# Nanobody variants against a GNAT family acetyltransferase

This site on a GNAT family acetyltransferase from Rhodobacterales posed a problem of mixed chemistry. Its strands offered isoleucine and leucine side chains, while a neighbouring helix set alanines and a tryptophan among arginines and acidic residues. A binder had to cover the nonpolar patches while leaving the nearby charges paired or exposed to water.

Target sequence: MAVLTSMTEAIIRHLTVNDGENALRLYTELTFGPPANDLSAFARVINHPGTSVLGAFAQDTLVAMVTLHLLPNVTMDARPYALIENVVTTASHRRQGIGRRLLDAAAERAWAANCYKIMLLTGAKRGVEDFYCAAGFSSEDKTAMVLRRP

Starting nanobody (VHH): QVQLQESGGGLVQAGGSLRLSCAASGRTDNIFATGWYRQAPGKEREFVATILLGGRPDYADSVKGRFTISRDNAKNTVYLQMNSLKPEDTAVYYCAASNYYITPREARNPAFMNYWGQGTQVTVSS

Structure prediction before any mutation:
Amino acid sequence: MAVLTSMTEAIIRHLTVNDGENALRLYTELTFGPPANDLSAFARVINHPGTSVLGAFAQDTLVAMVTLHLLPNVTMDARPYALIENVVTTASHRRQGIGRRLLDAAAERAWAANCYKIMLLTGAKRGVEDFYCAAGFSSEDKTAMVLRRP
Amino acid sequence: QVQLQESGGGLVQAGGSLRLSCAASGRTDNIFATGWYRQAPGKEREFVATILLGGRPDYADSVKGRFTISRDNAKNTVYLQMNSLKPEDTAVYYCAASNYYITPREARNPAFMNYWGQGTQVTVSS
């Protein structure tokens, strides 16, 4: 399409089940994530009510993605809230603002759903925290608690 | 995958008002921006107004203060309230939407819109 070939920035859209092979390849770059080898697992994520995956495409190649979960809620006037998971950008395209644009797109989706907040957990490295703070996230006022299965 | 249907056009005297509606159906959960564009006879299609997914509106200078774009998420419908209409507003008005995450500047350009309605005529008589 003429408009897509004229853009100088990565194209961001929701992924569909047809993006599964490309998404599985990109998931392998996540820290602590096992290699993804099951298209049906990706399809279950895409088809889960309230869940979406946003992807960034450089010249038709999927180079970054983020998972957004919209969760129903009873408090806060029944406004939902959101979780962000699986933020990944391929090594060759890091530090080009693509991750920030994905977070902006995810935030717009969450606000359109009337979410009252978006949450994520991230590593304690200074550069990682600064990235999310620049996108508007705060690490204050909450303590993250994790229970892992033994 | 997305279908757009405009309504609300018609004939009105200068100074009058009309409200256009754009009802969306299909895969509307993929839409990031919706807008209105118009084309007068012998002229190119031009930007009128957009509303981004987050609710942020933008307007052409020629309609600022007179037109208001809004969205009703429950009805999957975007509205254009047109007040203080002038003969120069006479055109076919098209609703359009984008499934790409685009900037406000990109949303002004009709080439960034993937889905288009068939248009509704607005005629403002003097």
């Amino acid at each position: 399409m003429a408009v897509l070939t004229s853009m100088t920035e990565a194209i961001i859209r929701h992924l569909t089940v047809n993006d599964g092979e490309n998404a599985l390849r990109l998931y392998t770059e996540l820290t602590f994530g096992p290699p993804a080898n099951d298209l049906s697992a990706f399809a279950r994520v895409i088809n889960h009510p309230g869940t979406s995956v946003l992807g960034a495409f450089a010249q038709d190649t999927l180079v970054a993605m983020v998972t957004l979960h919209l969760l129903p809620n009873v408090t806060m006037d029944a406004r939902p809230y959101a979780l962000i998971e699986n933020v990944v950008t391929t090594a060759s395209h890091r530090r080009q603002g693509i991750g920030r644009r994905l977070l902006d797109a995810a935030a717009e989706r969450a606000w359109a759903a009337n979410c009252y907040k978006i949450m994520l957990l991230t590593g304690a490295k200074r550069g990682v925290e600064d990235f999310y703070c620049a996108a508007g996230f705060s690490s204050e006022d909450k303590t993250a608690m994790v229970l892992r299965r033994p | 995958q997305v279908q757009l249907q405009e309504s609300g056009g018609g004939l009105v005297q200068a100074g009058g008002s009309l409200r256009l509606s754009c009802a969306a159906s299909g895969r509307t959960d993929n839409i990031f921006a919706t807008g209105w564009y118009r084309q007068a006879p012998g002229k190119e299609r031009e930007f009128v107004a957009t509303i981004l997914l987050g609710g942020r509106p933008d307007y052409a200078d020629s309609v600022k203060g007179r037109f208001t774009i809004s969205r009703d998420n429950a009805k999957n419908t975007v509205y254009l309230q047109m007040n203080s209409l002038k003969p120069e507003d006479t055109a076919v008005y098209y609703c359009a939407a984008s499934n790409y995450y685009i900037t406000p500047r990109e949303a002004r350009n009709p080439a960034f819109m993937n889905y288009w309605g068939q248009g509704t005529q607005v005629t403002v008589s003097s």

All structures and binding effects here were predicted by computation, and none was measured. Numbering is sequential along each chain and follows no antibody scheme. Each step was made from, and compared with, the best design up to that point, called the reference.

## Step 1: Y100E

Y100E produced much weaker predicted binding. In the binder's CDR3, Tyr100 had rested against Ile11 and Arg13 of a target strand, and the variant could not be placed reliably. Glutamate might seem a natural partner for arginine, but it probably made a poor cover for the isoleucine.

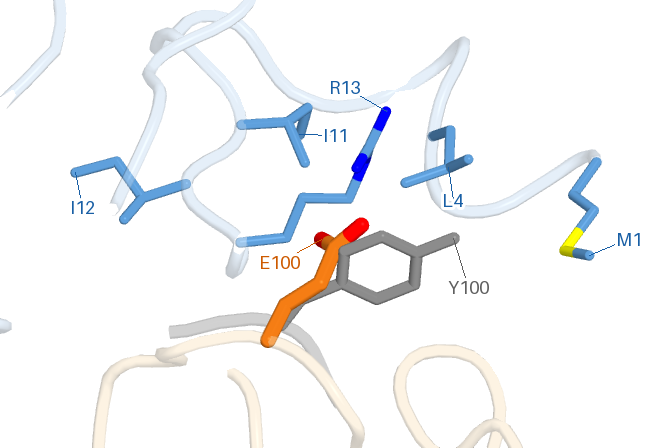
Y100E laid onto the reference pose, with the old side chain gray, the new one orange and target residues, including Ile11 and Arg13, blue. These views use one predicted model apiece and draw its polar contacts as dashes; a bond that most other predictions lack is treated as absent in the text.

## Step 2: I31L and Y101R

For I31L with Y101R, the prediction was that binding went sharply down. Binder Ile31, in CDR1, had made a backbone hydrogen bond to target Arg109. Binder Tyr101, in CDR3, had bonded backbone to backbone with target Ile12 while packing against Ile12, Asp104, Ala105 and Glu108. No dependable pose remained, perhaps because this bridge between strand and helix was disturbed, although either mutation could have contributed.

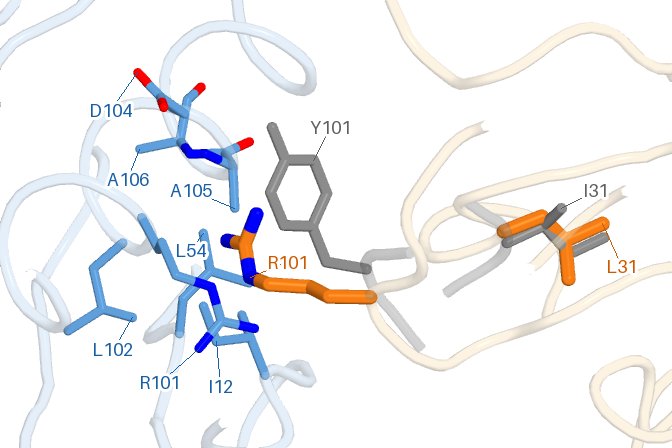
I31L and Y101R laid onto the reference pose, near target Ile12, Leu54, Asp104 and Ala105.

## Step 3: A111Y

A111Y was predicted to render the binder far less potent at binding than the reference. Ala111 in CDR3 had only grazed target Val3, and the variant's placement was uncertain. A large ring may not have fitted there, but so slight a contact explained little.

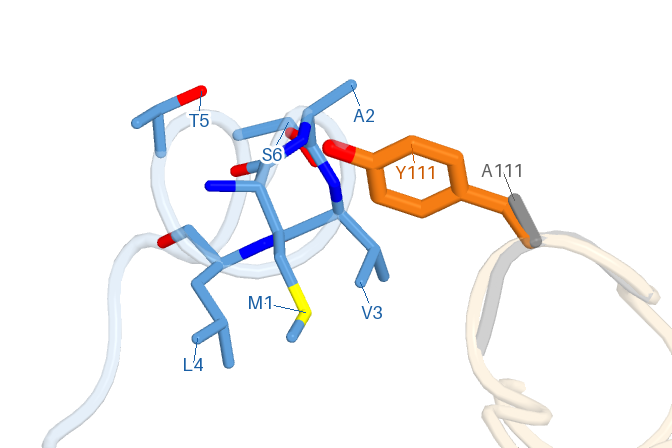
A111Y laid onto the reference pose, beside target residues Met1 to Ser6.

## Step 4: F32M and Y101R

F32M and Y101R together gave much weaker modelled binding. Binder Phe32, in CDR1, had lain against target His14 and Leu54. Replacing it along with binder Tyr101 exchanged two packed rings for flexible chains and left no trustworthy pose. The separate costs could not be told apart.

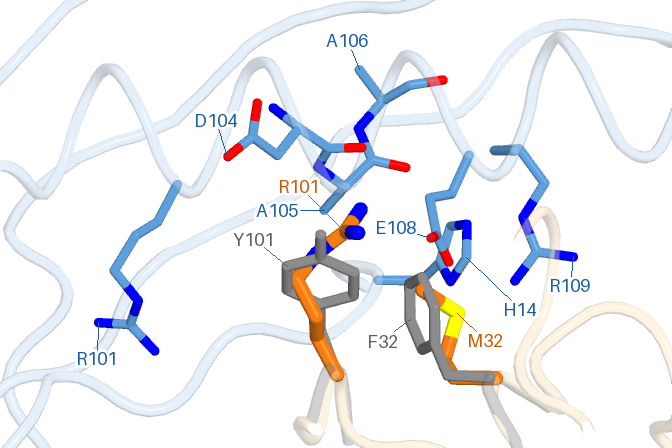
F32M and Y101R laid onto the reference pose, near target His14, Asp104, Ala105 and Glu108.

## Step 5: Y100V and Y101L

The computed call for Y100V with Y101L was that binding went down. The two tyrosines had spanned target Ile11 to Arg13 and the adjacent helix, and without them the binder had no well-defined position. Both replacements were hydrophobic, which suggested that nonpolar character alone was not enough for this pair.

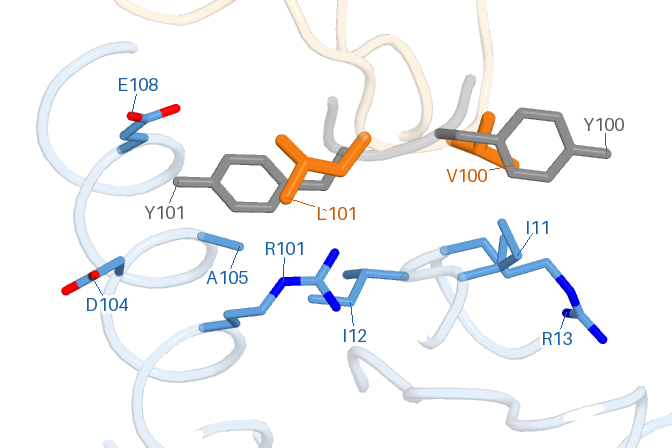
Y100V and Y101L with target Ile11, Ile12, Arg13 and Ala105.

## Step 6: D29E

D29E was expected to leave the binder about as potent at binding as the reference. Both acids at this CDR1 position made a backbone hydrogen bond to target Arg109, so the extra methylene apparently mattered little. The mutation was not kept.

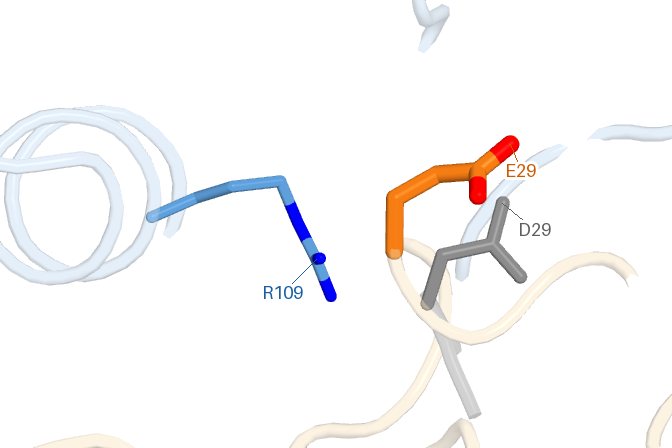
D29E beside target Arg109.

## Step 7: Y101M

What Y101M produced was far weaker predicted binding. No reliable pose was found, and here the loss of binder Tyr101 was the only change. Methionine has the same backbone groups for bonding to target Ile12, so the tyrosine side chain, packed between strand and helix, was probably what held the loop in place.

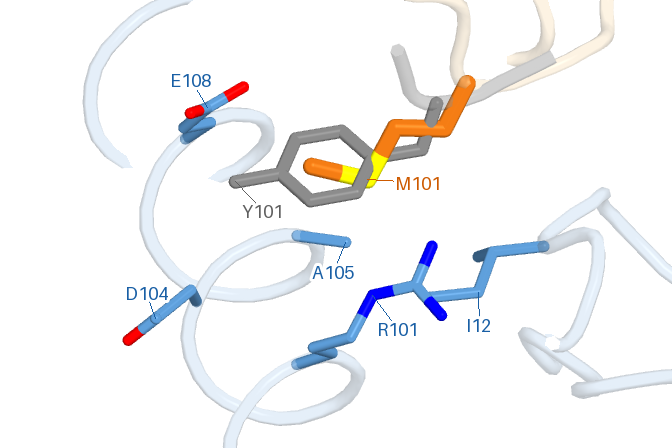
Y101M with target Ile12, Asp104, Ala105 and Glu108.

## Step 8: I31T and G54A

With I31T and G54A, predicted binding went sharply up. Binder Thr31 kept the backbone hydrogen bond to target Arg109. In CDR2, Gly54 had hardly reached target Glu108, whereas Ala54 made a backbone hydrogen bond to it and packed against target Trp111 and Ala112.

The pose also shifted. Binder Leu53 gained a backbone hydrogen bond to target Glu108, while target Arg101 gained one from binder Tyr101 and a salt bridge from binder Glu106. The added methyl group plausibly helped seat CDR2 on the helix, but neither mutation was tested alone. Both were carried forward in the new reference.

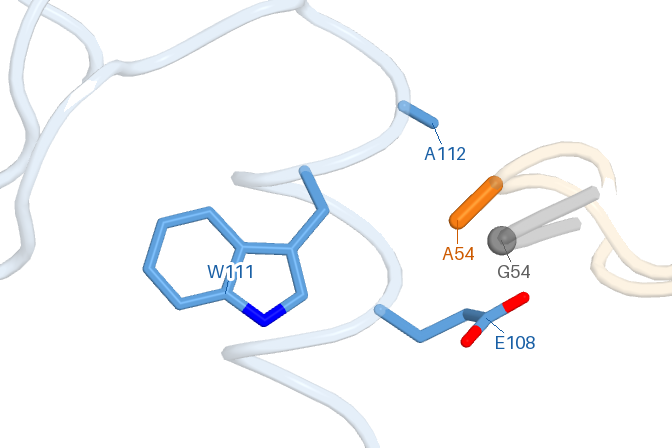
G54A with target Glu108, Trp111 and Ala112.

## Step 9: Y100V and Y101R

Y100V with Y101R made the binder much less potent at binding in the prediction. The variant had no credible pose, whereas the reference tyrosines had engaged both strand and helix, now including target Arg101. Nearby target Asp104 and Glu108 might have welcomed an arginine, but any such attraction apparently fell short of replacing the two rings.

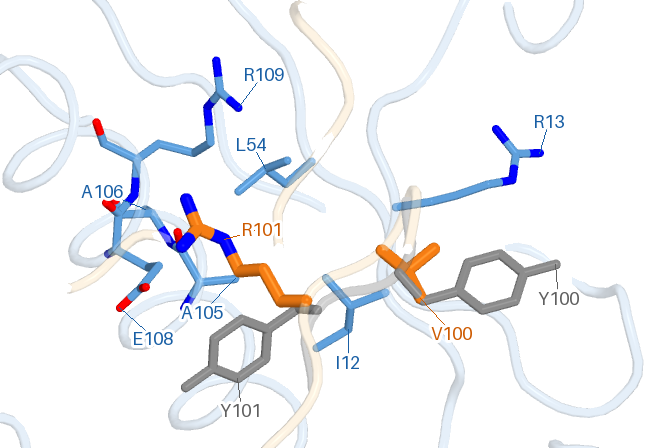
Y100V and Y101R laid onto the reference pose, near target Ile12, Arg13, Ala105 and Glu108.

## Step 10: L53H and F112M

L53H and F112M yielded much weaker computed binding. Binder His53 hydrogen bonded to target Arg109 and still touched Ala112, but lacked leucine's packing against Glu108 and Arg109 and its backbone bond to Glu108. Binder Ala54 also lost contact with target Ala112. In CDR3, Phe112 had leaned on target Met7, while Met112 met target Leu4 instead. Looser CDR2 packing was a plausible cause, though it was not isolated.

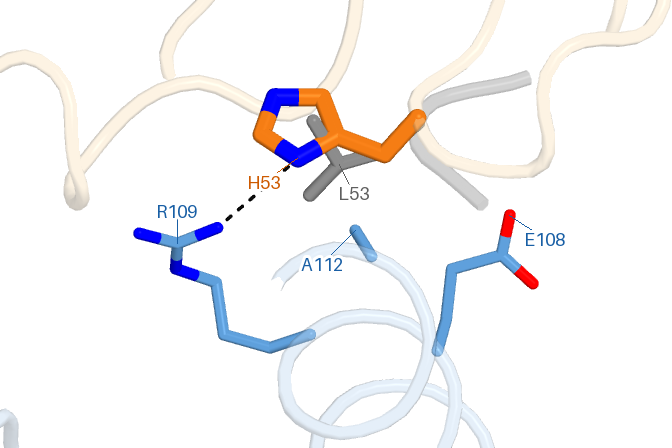
L53H with target Glu108, Arg109 and Ala112.

## Step 11: N99W

The prediction for N99W was that binding fell. In CDR3, Asn99 had only brushed target Ile12 and Arg13, and tryptophan packed against Arg13. Elsewhere, binder Ala54 gained packing with target Glu108 but left Trp111 and Ala112, and binder Leu53 lost its backbone bond to Glu108. The local gain seemed to come at the expense of CDR2.

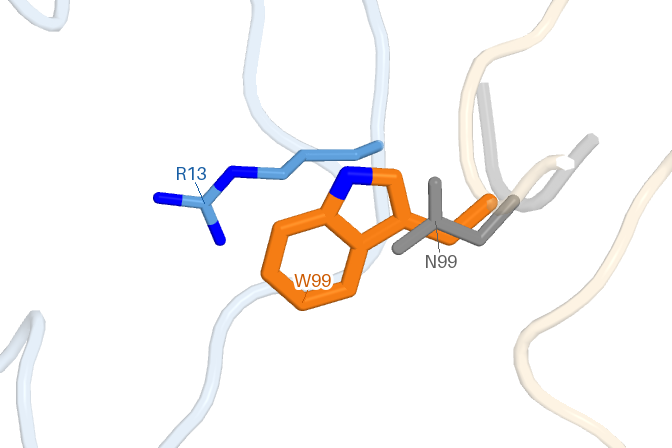
N99W beside target Arg13.

## Step 12: P57I

P57I was predicted to make the binder more potent at binding than the reference. Neither residue at this CDR2 position held a lasting contact with the target, but binder Ala54 gained packing against target Glu108. Removing proline's backbone constraint may have let the loop settle. This variant became the reference.

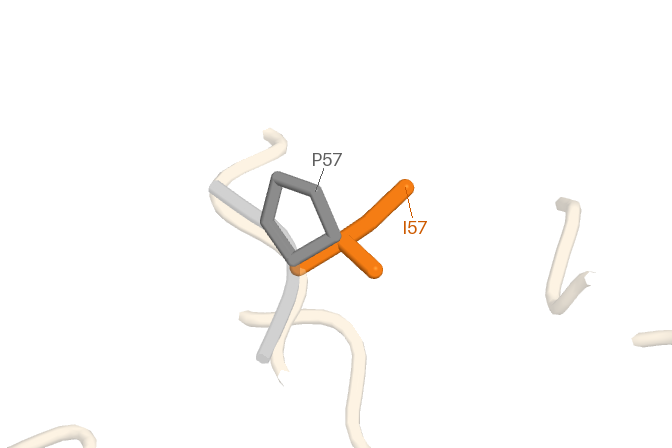
P57I, with no target residue close enough to be drawn.

## Step 13: L53Y and A54I

L53Y with A54I resulted in far weaker modelled binding. Binder Leu53 and Ala54 had together covered target Glu108, Arg109, Trp111 and Ala112, and the variant could not be positioned with confidence. Both side chains grew, so one or both probably crowded the helix.

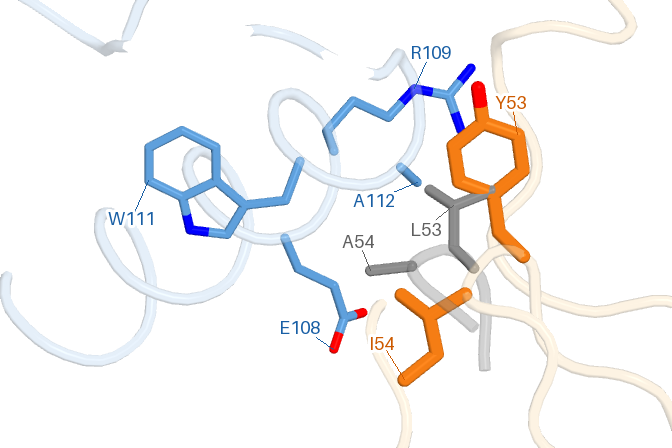
L53Y and A54I with target Glu108, Arg109, Trp111 and Ala112.

## Step 14: I102V and P104L

For I102V and P104L, both in CDR3, computed binding went up. Binder Val102 only skimmed target Arg101, as isoleucine had, and binder position 104 had no persistent target contact before or after. The contacts did not explain the gain. Both mutations entered the reference.

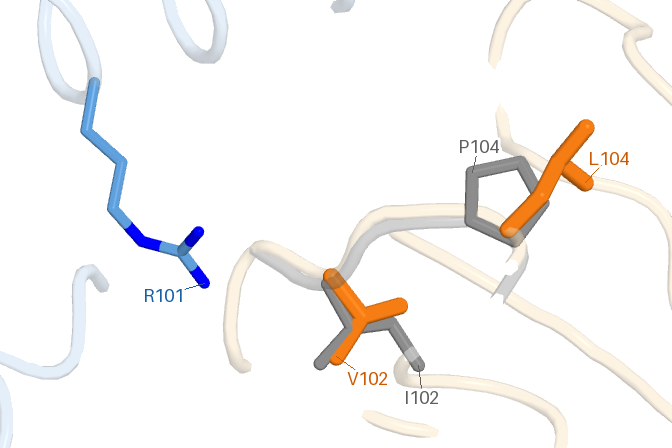
I102V and P104L with target Arg101.

## Step 15: D29N and G55P

D29N with G55P was expected to leave the binder far less potent at binding. Binder Asn29 retained the backbone hydrogen bond to target Arg109, and binder Asn30 even added one. Position 55 in CDR2 made no stable target contact either way. The contacts gave no reason for the loss, though proline may have restricted a conformation that glycine allowed.

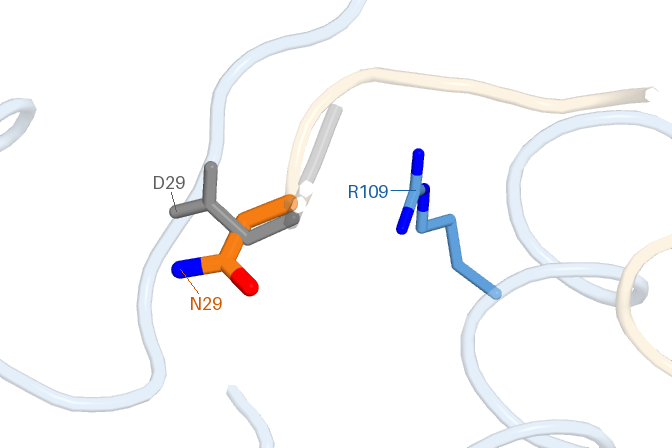
D29N beside target Arg109.

## Step 16: L52R and Y100W

L52R and Y100W produced essentially unaltered predicted binding. In CDR2, Leu52 had scarcely met target Glu108, while Arg52 packed against it and formed a salt bridge. Binder Trp100 kept contact with target Ile11 and exchanged Arg13 for Leu4. The effects may have been small or may have cancelled, and neither mutation was kept.

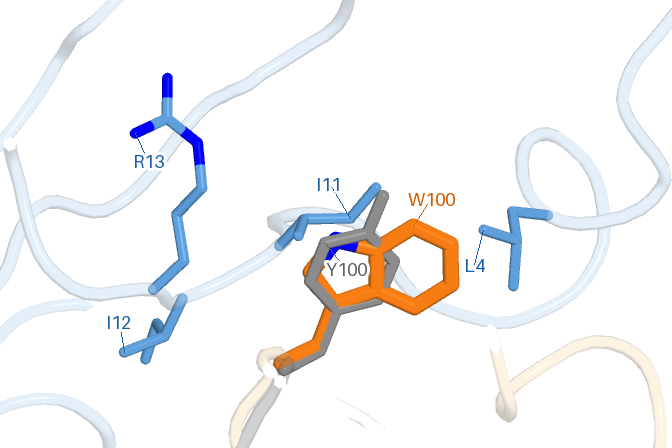
Y100W with target Leu4, Ile11, Ile12 and Arg13.

## Step 17: F32Y and N109Y

The modelled call for F32Y with N109Y was that binding went down. Binder Phe32 by now packed against target His14, Leu54, Ala105, Glu108 and Arg109. Tyrosine kept the helix contacts but lost His14 and Leu54, although binder Asn30 gained a hydrogen bond to His14. Binder position 109, in CDR3, had no regular target contact in either form. The added hydroxyl may have suited target Leu54 poorly, but F32Y was not tested alone.

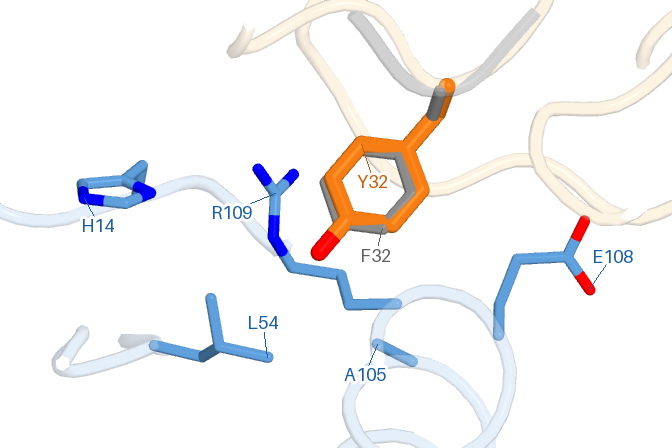
F32Y with target His14, Leu54, Ala105, Glu108 and Arg109.

## Step 18: Y100I and F112R

Y100I with F112R was predicted to leave the binder about equally potent at binding. Binder Ile100 stayed against target Ile11 but lost Arg13. Binder Phe112 had by now only a glancing contact with target Ser6, while Arg112 formed a salt bridge with target Glu9 and approached the like charge of target Arg101. Attraction and repulsion may have balanced, and the reference was unchanged.

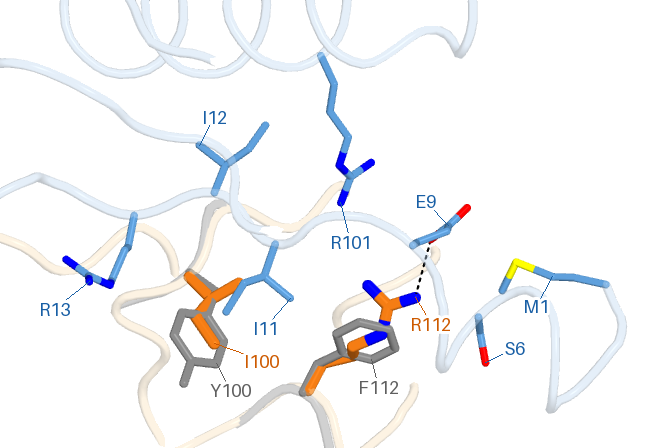
Y100I and F112R with target Ser6, Glu9, Ile11, Arg13 and Arg101.

## The final design

The best design was the reference from step 14, carrying I31T, G54A, P57I, I102V and P104L. Its predicted binding was far better than that of the start, and its interface was modelled with confidence.

Final sequence: QVQLQESGGGLVQAGGSLRLSCAASGRTDNTFATGWYRQAPGKEREFVATILLAGRIDYADSVKGRFTISRDNAKNTVYLQMNSLKPEDTAVYYCAASNYYVTLREARNPAFMNYWGQGTQVTVSS

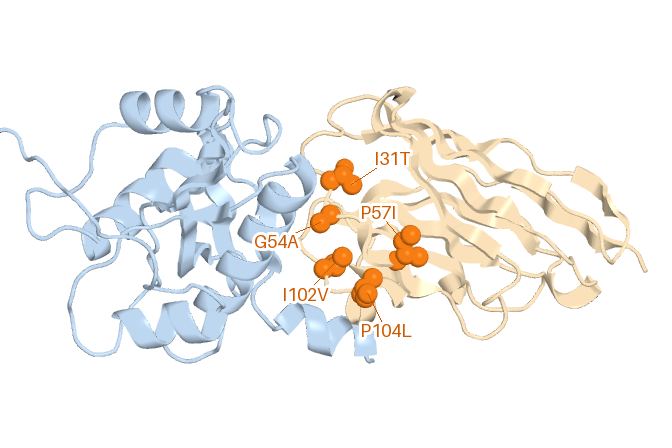
The final complex, with the target pale blue, the binder pale orange and the side chains that differ from the start as orange spheres.

## What this target wants from a binder

The predictions favored two aromatic residues spanning the target's strands and helix: binder Tyr101 between target Ile12 and the stretch from Arg101 to Glu108, and binder Phe32 between target His14, Leu54 and the same helix. Binder position 100 seemed to need hydrophobic cover for target Ile11, with tryptophan and isoleucine tolerated in paired mutations.

Further along the helix, the preferred CDR2 had Leu53 and a small Ala54, both making backbone hydrogen bonds to target Glu108. Binder positions 29 and 31 made similar bonds to target Arg109, with either acid accepted at 29, and binder Glu106 paired with target Arg101. Variants that replaced prolines outside the contact surface also fared better.

The predictions argued against replacing binder Tyr101, putting glutamate at position 100, or adding large rings at 99 or 111. With less certainty, since the mutations came in pairs, they also disfavored changing binder Phe32, enlarging positions 53 and 54, and placing histidine at 53 or proline at 55. Variants with extra salt bridges from binder positions 52 or 112 brought no net predicted gain.